The target is a NifU-family Fe-S cluster assembly protein of the SUF system, from Candidatus Woesearchaeota. Its site spans helices and adjoining loops, where hydrophobic side chains lie among many acidic ones.

Target sequence: MDELYREVLLDHYKNPHNKGIILKPNIHKEDSNPLCGDMVEIFIRLKGEKIENITFEGKGCVISQTSASILTDELKGKTLKDVQNMTREDLLDLIGLQLTPTRVKCAMLPLSAIKKGIIDYEAKK

Starting nanobody: QVQLVESGGGLVQAGGSLRLSCTASGRGVSSYAMAWFRQAPGKEREFLATVTSSGGFTYYMDSVKGRFTISRDKGKNTVYLQMDSLKPEDTAVYYCTARNSSDPSQVYWGQGTQVTVSS

This is the structural model for those sequences.
């Protein structure tokens, strides 16, 4: 199984999808994971309750970068509610890699940052 | 324990469409993520798309994004691959897979269905 998904991981790491910033985003959130040394910064532009565009910046391990790249591709067009309902299992299903518990935390960092950003945004409305 | 049966393959002209189906049976199939792979003659097996066990989220390789749509009917334990704007380079055997991301030993494969796209 790892060999079959290895190409996905390498493609997203070498050619990350949606890496960059959004000027004047509706949601901007930075988060980090001391266990793997990763940092991620999330930018979201909304149209109503839907994600019109989503990008990320960051540094760290291949797993967190790949996760952010996959996530930002899939979350375009989703509602904020859809994203808040997205589970750890949903994300691991998309990544398709078998990860140790420590690496699961690396994979979860971008989704956690996105959810925290949505919570902050909802609190300001 | 999980069995996968693909169907819907066939011969189609370039620019045409096909819809593949894959029905899963066995214990716990509703908790499995499902995916499509393909293997063209003389090439290695290629991942195409996946859909979460929940059915709520999908991922596509760039080679098929915008042309192929993966979807899931949770009530029927069936995953679909709608293939539009087909090209001769899409000619391959298409395989359905099921995996439980929480149990790395449980990966299942179908026998495959042939898709041939004529120019």
């Amino acid at each position: 199984m790892d060999e079959l998904y290895r190409e996905v991981l390498l493609d997203h790491y070498k050619n990350p999808h949606n890496k960059g910033i959004i000027l004047k985003p509706n949601i901007h959130k930075e988060d980090s994971n001391p266990l793997c040394g990763d940092m991620v910064e999330i930018f979201i532009r909304l149209k109503g309750e839907k994600i019109e565009n989503i990008t990320f910046e960051g540094k760290g391990c291949v797993i967190s970068q790949t996760s952010a790249s996959i996530l930002t591709d899939e979350l375009k067009g989703k509602t904020l509610k859809d994203v808040q309902n997205m589970t750890r299992e949903d994300l691991l299903d998309l990544i398709g890699l078998q990860l140790t518990p420590t690496r699961v935390k690396c994979a979860m960092l971008p989704l956690s940052a996105i959810k925290k950003g949505i919570i902050d945004y909802e609190a300001k409305k | 324990q999980v069995q996968l049966v693909e169907s819907g393959g066939g011969l189609v002209q370039a620019g045409g469409s096909l819809r593949l189906s894959c029905t899963a049976s066995g214990r716990g199939v509703s908790s499995y993520a499902m995916a499509w792979f393909r293997q063209a003659p003389g090439k290695e097996r290629e991942f195409l798309a996946t859909v979460t066990s929940s059915g709520g989220f999908t991922y596509y390789m760039d080679s098929v994004k915008g042309r192929f749509t993966i979807s899931r009917d949770k009530g029927k334990n069936t995953v679909y691959l709608q293939m539009d704007s087909l090209k001769p380079e899409d000619t391959a055997v298409y395989y359905c897979t099921a995996r439980n991301s929480s149990d790395p030993s449980q990966v299942y494969w179908g026998q495959g269905t042939q898709v041939t796209v004529s120019s």

Residues are numbered sequentially along each chain, and all substitutions are in the binder. Every structure and binding outcome here is computed, not measured. Each mutant is compared with the template, the best design up to that point.

## Mutant 1

CDR2 takes threonine in place of Phe57 and tryptophan in place of Tyr59. Phe57 lies against target Glu74, Lys78, Met86, Asp90 and Leu94, while Tyr59 touches target Val8 and Ile70 and hydrogen-bonds to His12. On this prediction, the pair would make binding much weaker. No reliable binding mode emerges, and either substitution could be responsible.

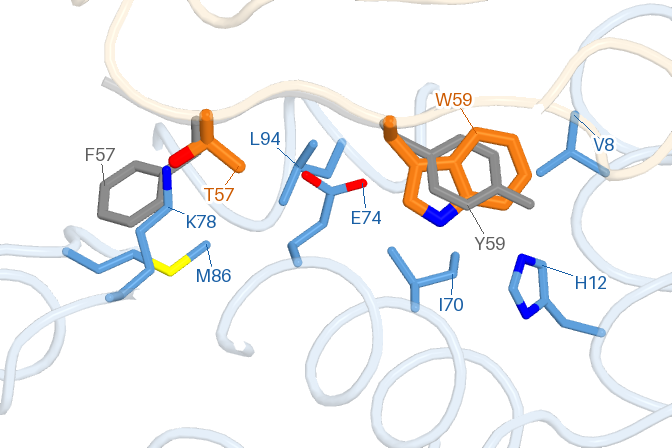
Threonine in place of Phe57 and tryptophan in place of Tyr59 (old side chains gray, new orange), near target His12, Glu74 and Leu94 (blue). Each close-up shows one of several predicted models, with close polar atoms joined by dashes; a bond that most other predictions lack is treated as absent in the text.

## Mutant 2

CDR1 takes isoleucine in place of Val29, which has no persistent target contact. Following this substitution, the nanobody is predicted to bind about as strongly as before. Ile29 also stays unengaged, though hydrogen bonds to target His17 and Gly96 drop out elsewhere.

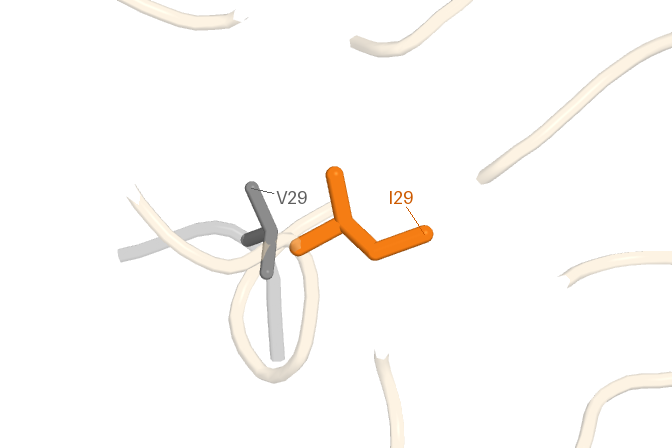
Isoleucine in place of Val29, with no target residue nearby.

## Mutant 3

Valine in place of Thr52 alters a CDR2 residue resting on target Asp90, Asp93 and Leu94. The modelled effect on binding: probable impairment. Valine keeps that packing, but binder Thr50 leaves target Leu94, and hydrogen bonds to target Glu74 and His17 are lost. Since the shape barely changes, the hydroxyl probably matters beside these aspartates.

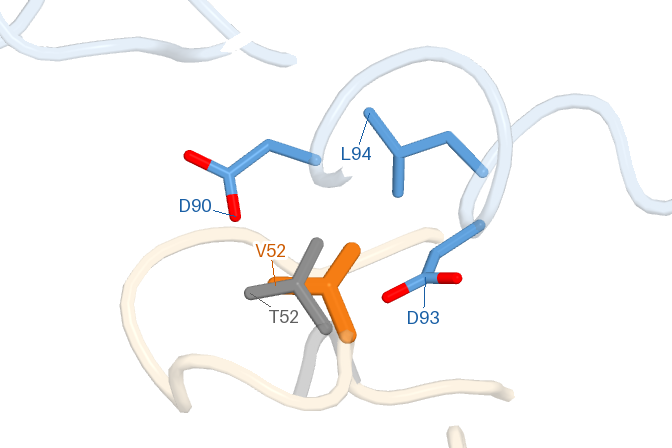
Valine in place of Thr52, beside target Asp90, Asp93 and Leu94.

## Mutant 4

CDR1 takes isoleucine in place of the unengaged Val29 and threonine in place of Ser31, which grazes target Glu89. As a variant of the template, this is predicted to be a roughly equal binder. Neither new residue holds a target contact, which likely explains the tolerance.

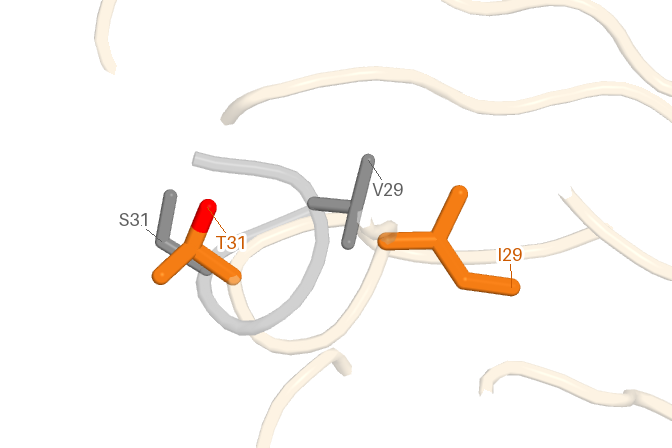
Isoleucine in place of Val29 and threonine in place of Ser31, with no target residue nearby.

## Mutant 5

Asparagine in place of Ser31, near target Glu89, accompanies tyrosine in place of Thr52, which contacts target Asp90, Asp93 and Leu94. Predicted outcome: the pair greatly destabilizes the complex. The binder cannot be placed reliably. A ring may be too bulky at position 52, but its effect is not isolated.

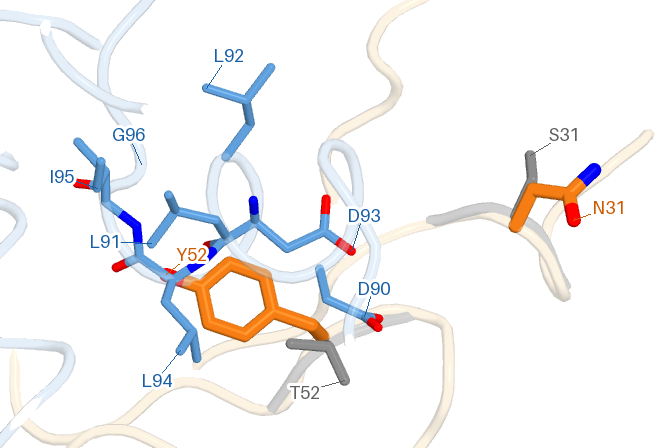
Tyrosine in place of Thr52 and asparagine in place of Ser31, overlaid on the template's pose near target Asp90, Asp93 and Leu94.

## Mutant 6

Serine in place of Tyr59 removes the CDR2 ring that meets target Val8, His12 and Ile70. On this prediction, serine would make binding stronger, and it enters the template. Ser59 only brushes target Ile70 and Leu94, while binder Ser101 gains contact with target Glu89. The contacts do not readily explain the gain; the tyrosine may have been crowded.

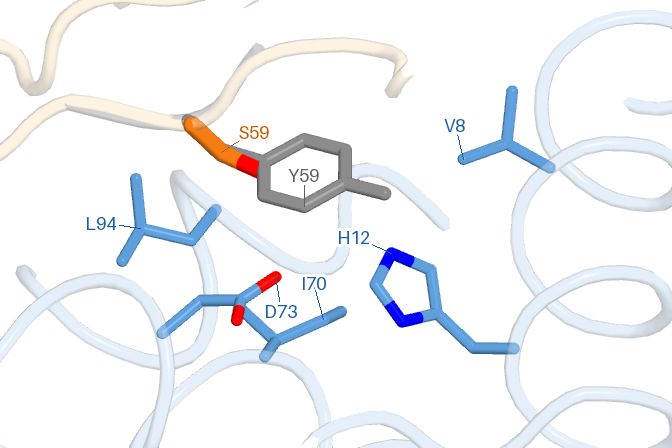
Serine in place of Tyr59, near target Val8, His12, Ile70 and Leu94.

## Mutant 7

Glutamate in place of Phe57 removes the ring lying on target Met86 and Leu94, and tryptophan in place of Thr97 enlarges a CDR3 residue grazing target Tyr5. Following these substitutions, the nanobody is expected to bind far more weakly. No dependable pose results. Repulsion from target Glu74 and Asp90 is plausible, as is crowding by tryptophan.

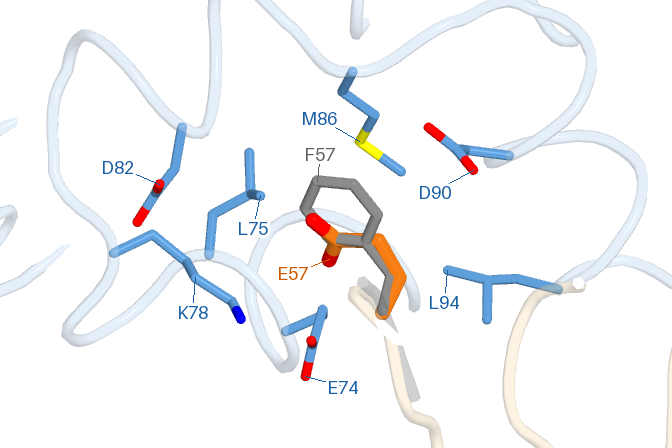
Glutamate in place of Phe57, overlaid on the template's pose near target Glu74, Met86, Asp90 and Leu94.

## Mutant 8

CDR1 takes threonine in place of Ala35, which skims target Tyr5, and CDR2 takes arginine in place of Gly56, whose backbone hydrogen-bonds to target Lys78. The modelled effect: probable improvement, and both carry forward. Thr35 hydrogen-bonds to target Tyr5, while Arg56 bonds to the backbone of target Asn85 and forms a salt bridge with Asp90. Either or both may contribute.

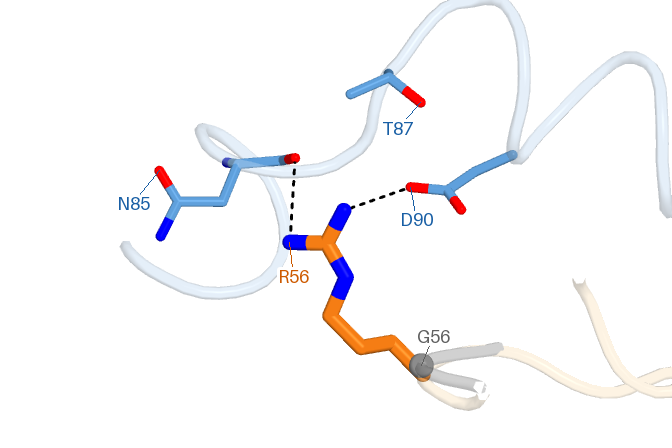
Arginine in place of Gly56, near target Asn85, Thr87 and Asp90.

## Mutant 9

Isoleucine in place of Thr52 and tyrosine in place of Phe57 change residues that both touch target Asp90 and Leu94. This variant of the template is predicted to be a much weaker binder. Packing persists and Tyr57 bonds to the backbone of target Asp82, but binder Ser53 and Ser54 lose their hydrogen bonds to target Asp93 and Asp90, a likely cause.

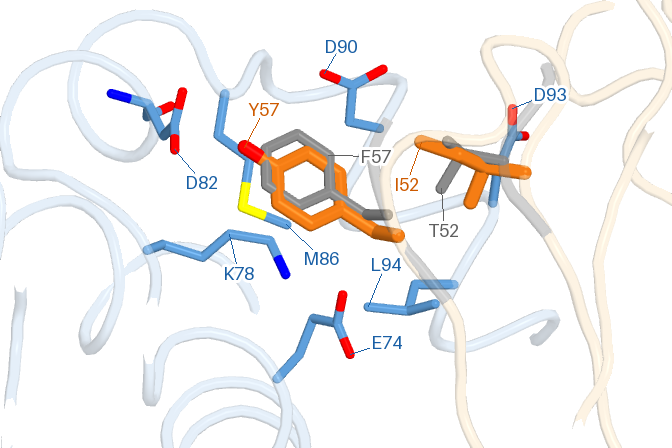
Isoleucine in place of Thr52 and tyrosine in place of Phe57, near target Asp82, Asp90 and Asp93.

## Mutant 10

CDR3 takes lysine in place of Arg99, which touches target Met1, pairs with Asp2 and hydrogen-bonds to the Gly96 backbone. Predicted outcome: the complex is about as stable, and the template stays. Lysine preserves the salt bridge and hydrogen bond, suggesting that either cation serves.

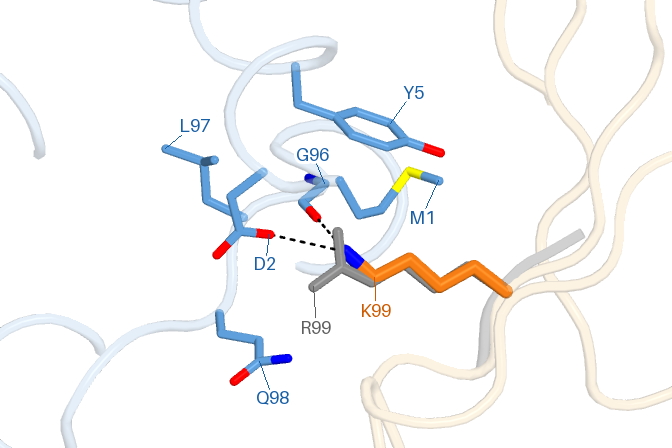
Lysine in place of Arg99, near target Met1, Asp2 and Gly96.

## Mutant 11

CDR1 takes serine in place of Ala33, which rests on target Asp93. CDR3 takes aspartate in place of Ser101, which touches target Leu92 and hydrogen-bonds to Asp93. On this prediction, the pair would weaken binding. Packing remains, but that hydrogen bond goes, as does binder Arg99's salt bridge to target Asp2. Added negative charge may suit this acidic helix poorly, though Ser33 could also contribute.

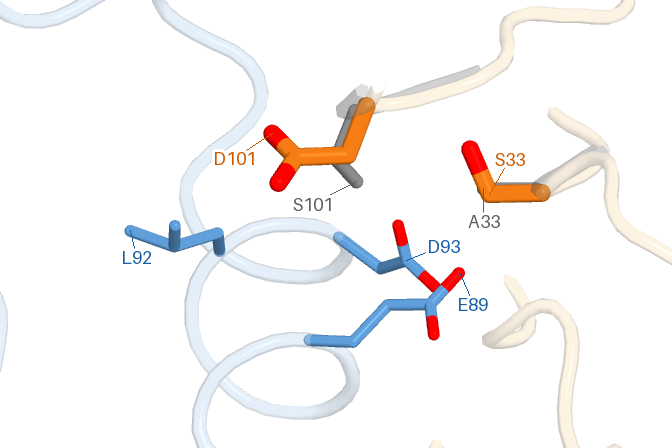
Serine in place of Ala33 and aspartate in place of Ser101, near target Glu89, Leu92 and Asp93.

## Mutant 12

Isoleucine in place of Thr52 now comes alone, at the contact with target Asp90, Asp93 and Leu94. Following this substitution, predicted binding is far weaker. Isoleucine meets the same residues, but binder Ser53 again loses its hydrogen bonds to target Asp93. The extra bulk probably displaces the loop, which could also account for mutant 9.

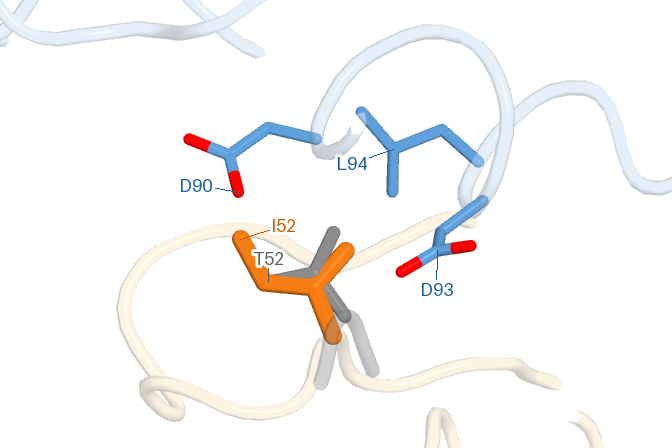
Isoleucine in place of Thr52, beside target Asp90, Asp93 and Leu94.

## Mutant 13

CDR1 takes threonine in place of Ser31, which has no lasting target contact in this template. The modelled effect: a probable wash. Thr31 is likewise unengaged, so its added methyl presumably has little to act on.

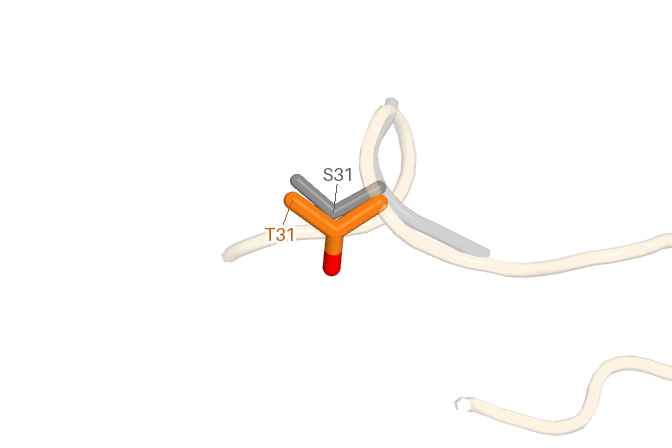
Threonine in place of Ser31, with no target residue nearby.

## Mutant 14

CDR3 takes lysine in place of Arg99, the partner of target Met1, Asp2 and Gly96, and glycine in place of Val107, which also touches target Met1. This variant is predicted to be a stronger binder and becomes the template. Lys99 keeps arginine's contacts, while Gly107 scarcely reaches the methionine. Lysine alone made little difference, which points to glycine or the combination, perhaps through a freer loop; no new contact explains it.

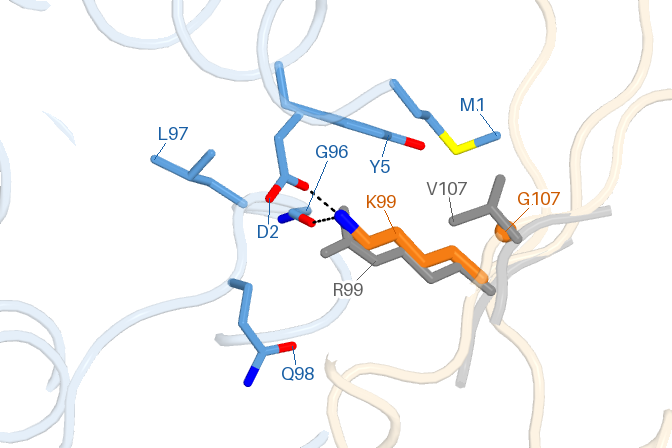
Lysine in place of Arg99 and glycine in place of Val107, near target Met1, Asp2 and Gly96.

## Mutant 15

Asparagine in place of Thr52, which sits on target Asp90, Asp93 and Leu94, comes with serine in place of Gly107, which grazes target Met1. Predicted outcome: the pair strongly destabilizes the complex. Asn52 hydrogen-bonds to target Asp90 but loses Leu94, and Ser107 adds no contact. Lost hydrophobic packing or lost glycine flexibility could be responsible.

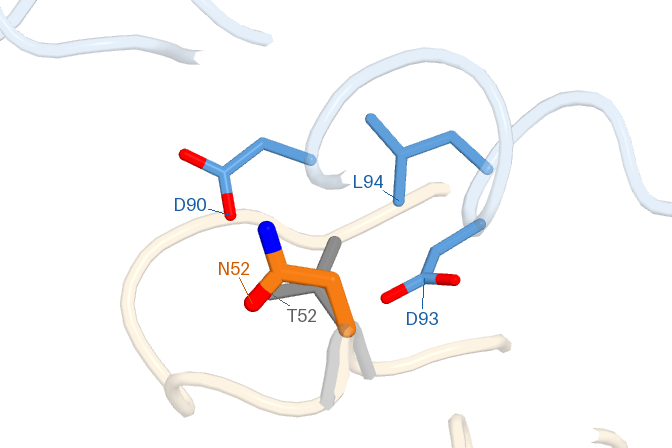
Asparagine in place of Thr52, beside target Asp90, Asp93 and Leu94.

## Mutant 16

Tryptophan in place of Lys99 removes the cation that engages target Met1, Asp2 and Gly96. On this prediction, it would make binding weaker. The ring settles against target Asp93 and Gly96, which apparently cannot repay the lost salt bridge and hydrogen bond.

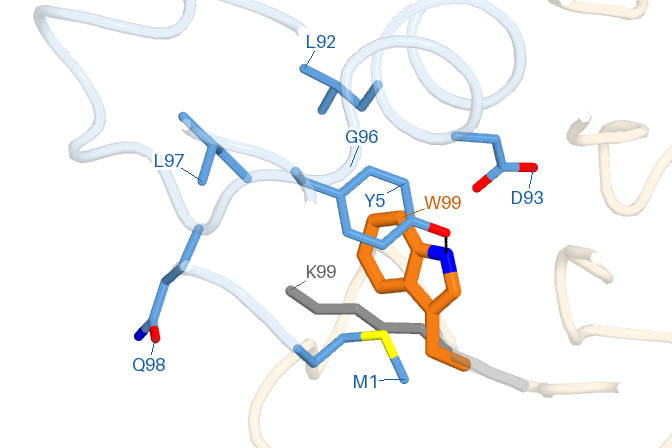
Tryptophan in place of Lys99, near target Met1, Asp93 and Gly96.

## Mutant 17

Isoleucine in place of Thr35, which bonds to target Tyr5, accompanies glutamate in place of Arg56, the partner of target Asn85 and Asp90. Following these substitutions, the nanobody is expected to bind more weakly. Ile35 only skims target Tyr5, and Glu56 offers just a backbone hydrogen bond to target Lys78. Lost polar contacts at either position could explain this.

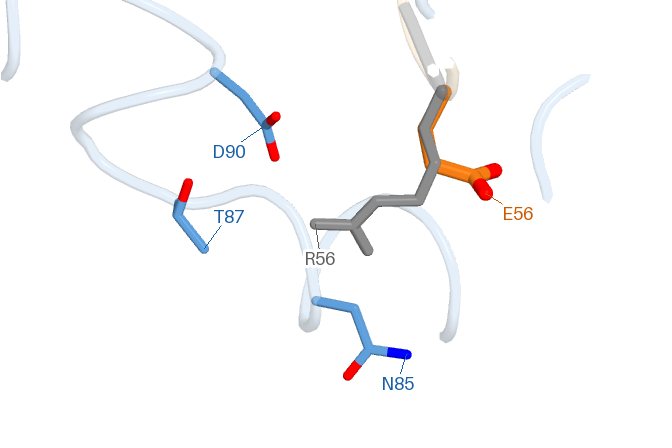
Glutamate in place of Arg56, near target Asn85, Thr87 and Asp90.

## What the target wants

The best design is mutant 14, which differs from the start by Thr35, Arg56, Ser59, Lys99 and Gly107. Its interface is confidently modelled, and its predicted binding is far stronger than the starting nanobody's.

Final sequence: QVQLVESGGGLVQAGGSLRLSCTASGRGVSSYAMTWFRQAPGKEREFLATVTSSGRFTSYMDSVKGRFTISRDKGKNTVYLQMDSLKPEDTAVYYCTAKNSSDPSQGYWGQGTQVTVSS

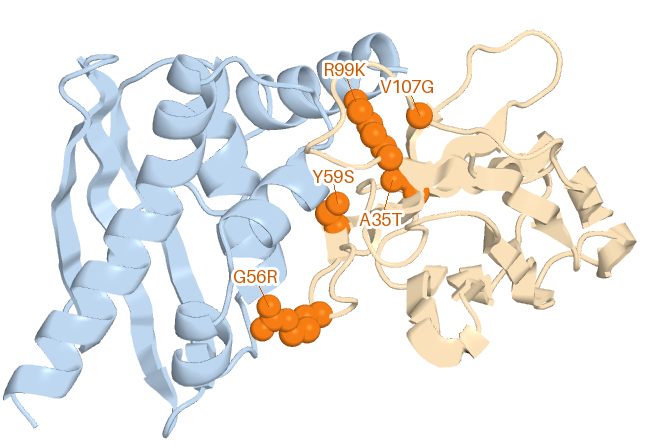
The final complex, with the target pale blue, the binder pale orange and the changed side chains as orange spheres.

The predictions favor a CDR2 fitted closely to target Asp90, Asp93 and Leu94. Binder Thr52 seems to need both its compact shape and its hydroxyl, while Ser53 and Ser54 supply hydrogen bonds. Phe57 provides broad aromatic packing, although it is never varied alone, and serine is preferred to tyrosine at 59.

They also favor cations facing target aspartates: lysine or arginine at 99 for Asp2, and arginine at 56 for Asp90. The latter is supported only jointly with binder Thr35, whose hydroxyl reaches target Tyr5. Glycine at 107 is favored alongside Lys99. Framework Phe37, Phe47 and Trp109 cover target Met1, Leu4, Tyr5 and Val8 between them, but remain untested.

On these predictions, avoid enlarging Thr52 or removing its hydroxyl, and avoid trading the charge at 99 for aromatic bulk. New acidic residues at 56, 57 or 101 also look unfavorable, though each appears only with a second substitution. Conservative changes at 29 and 31 offer little.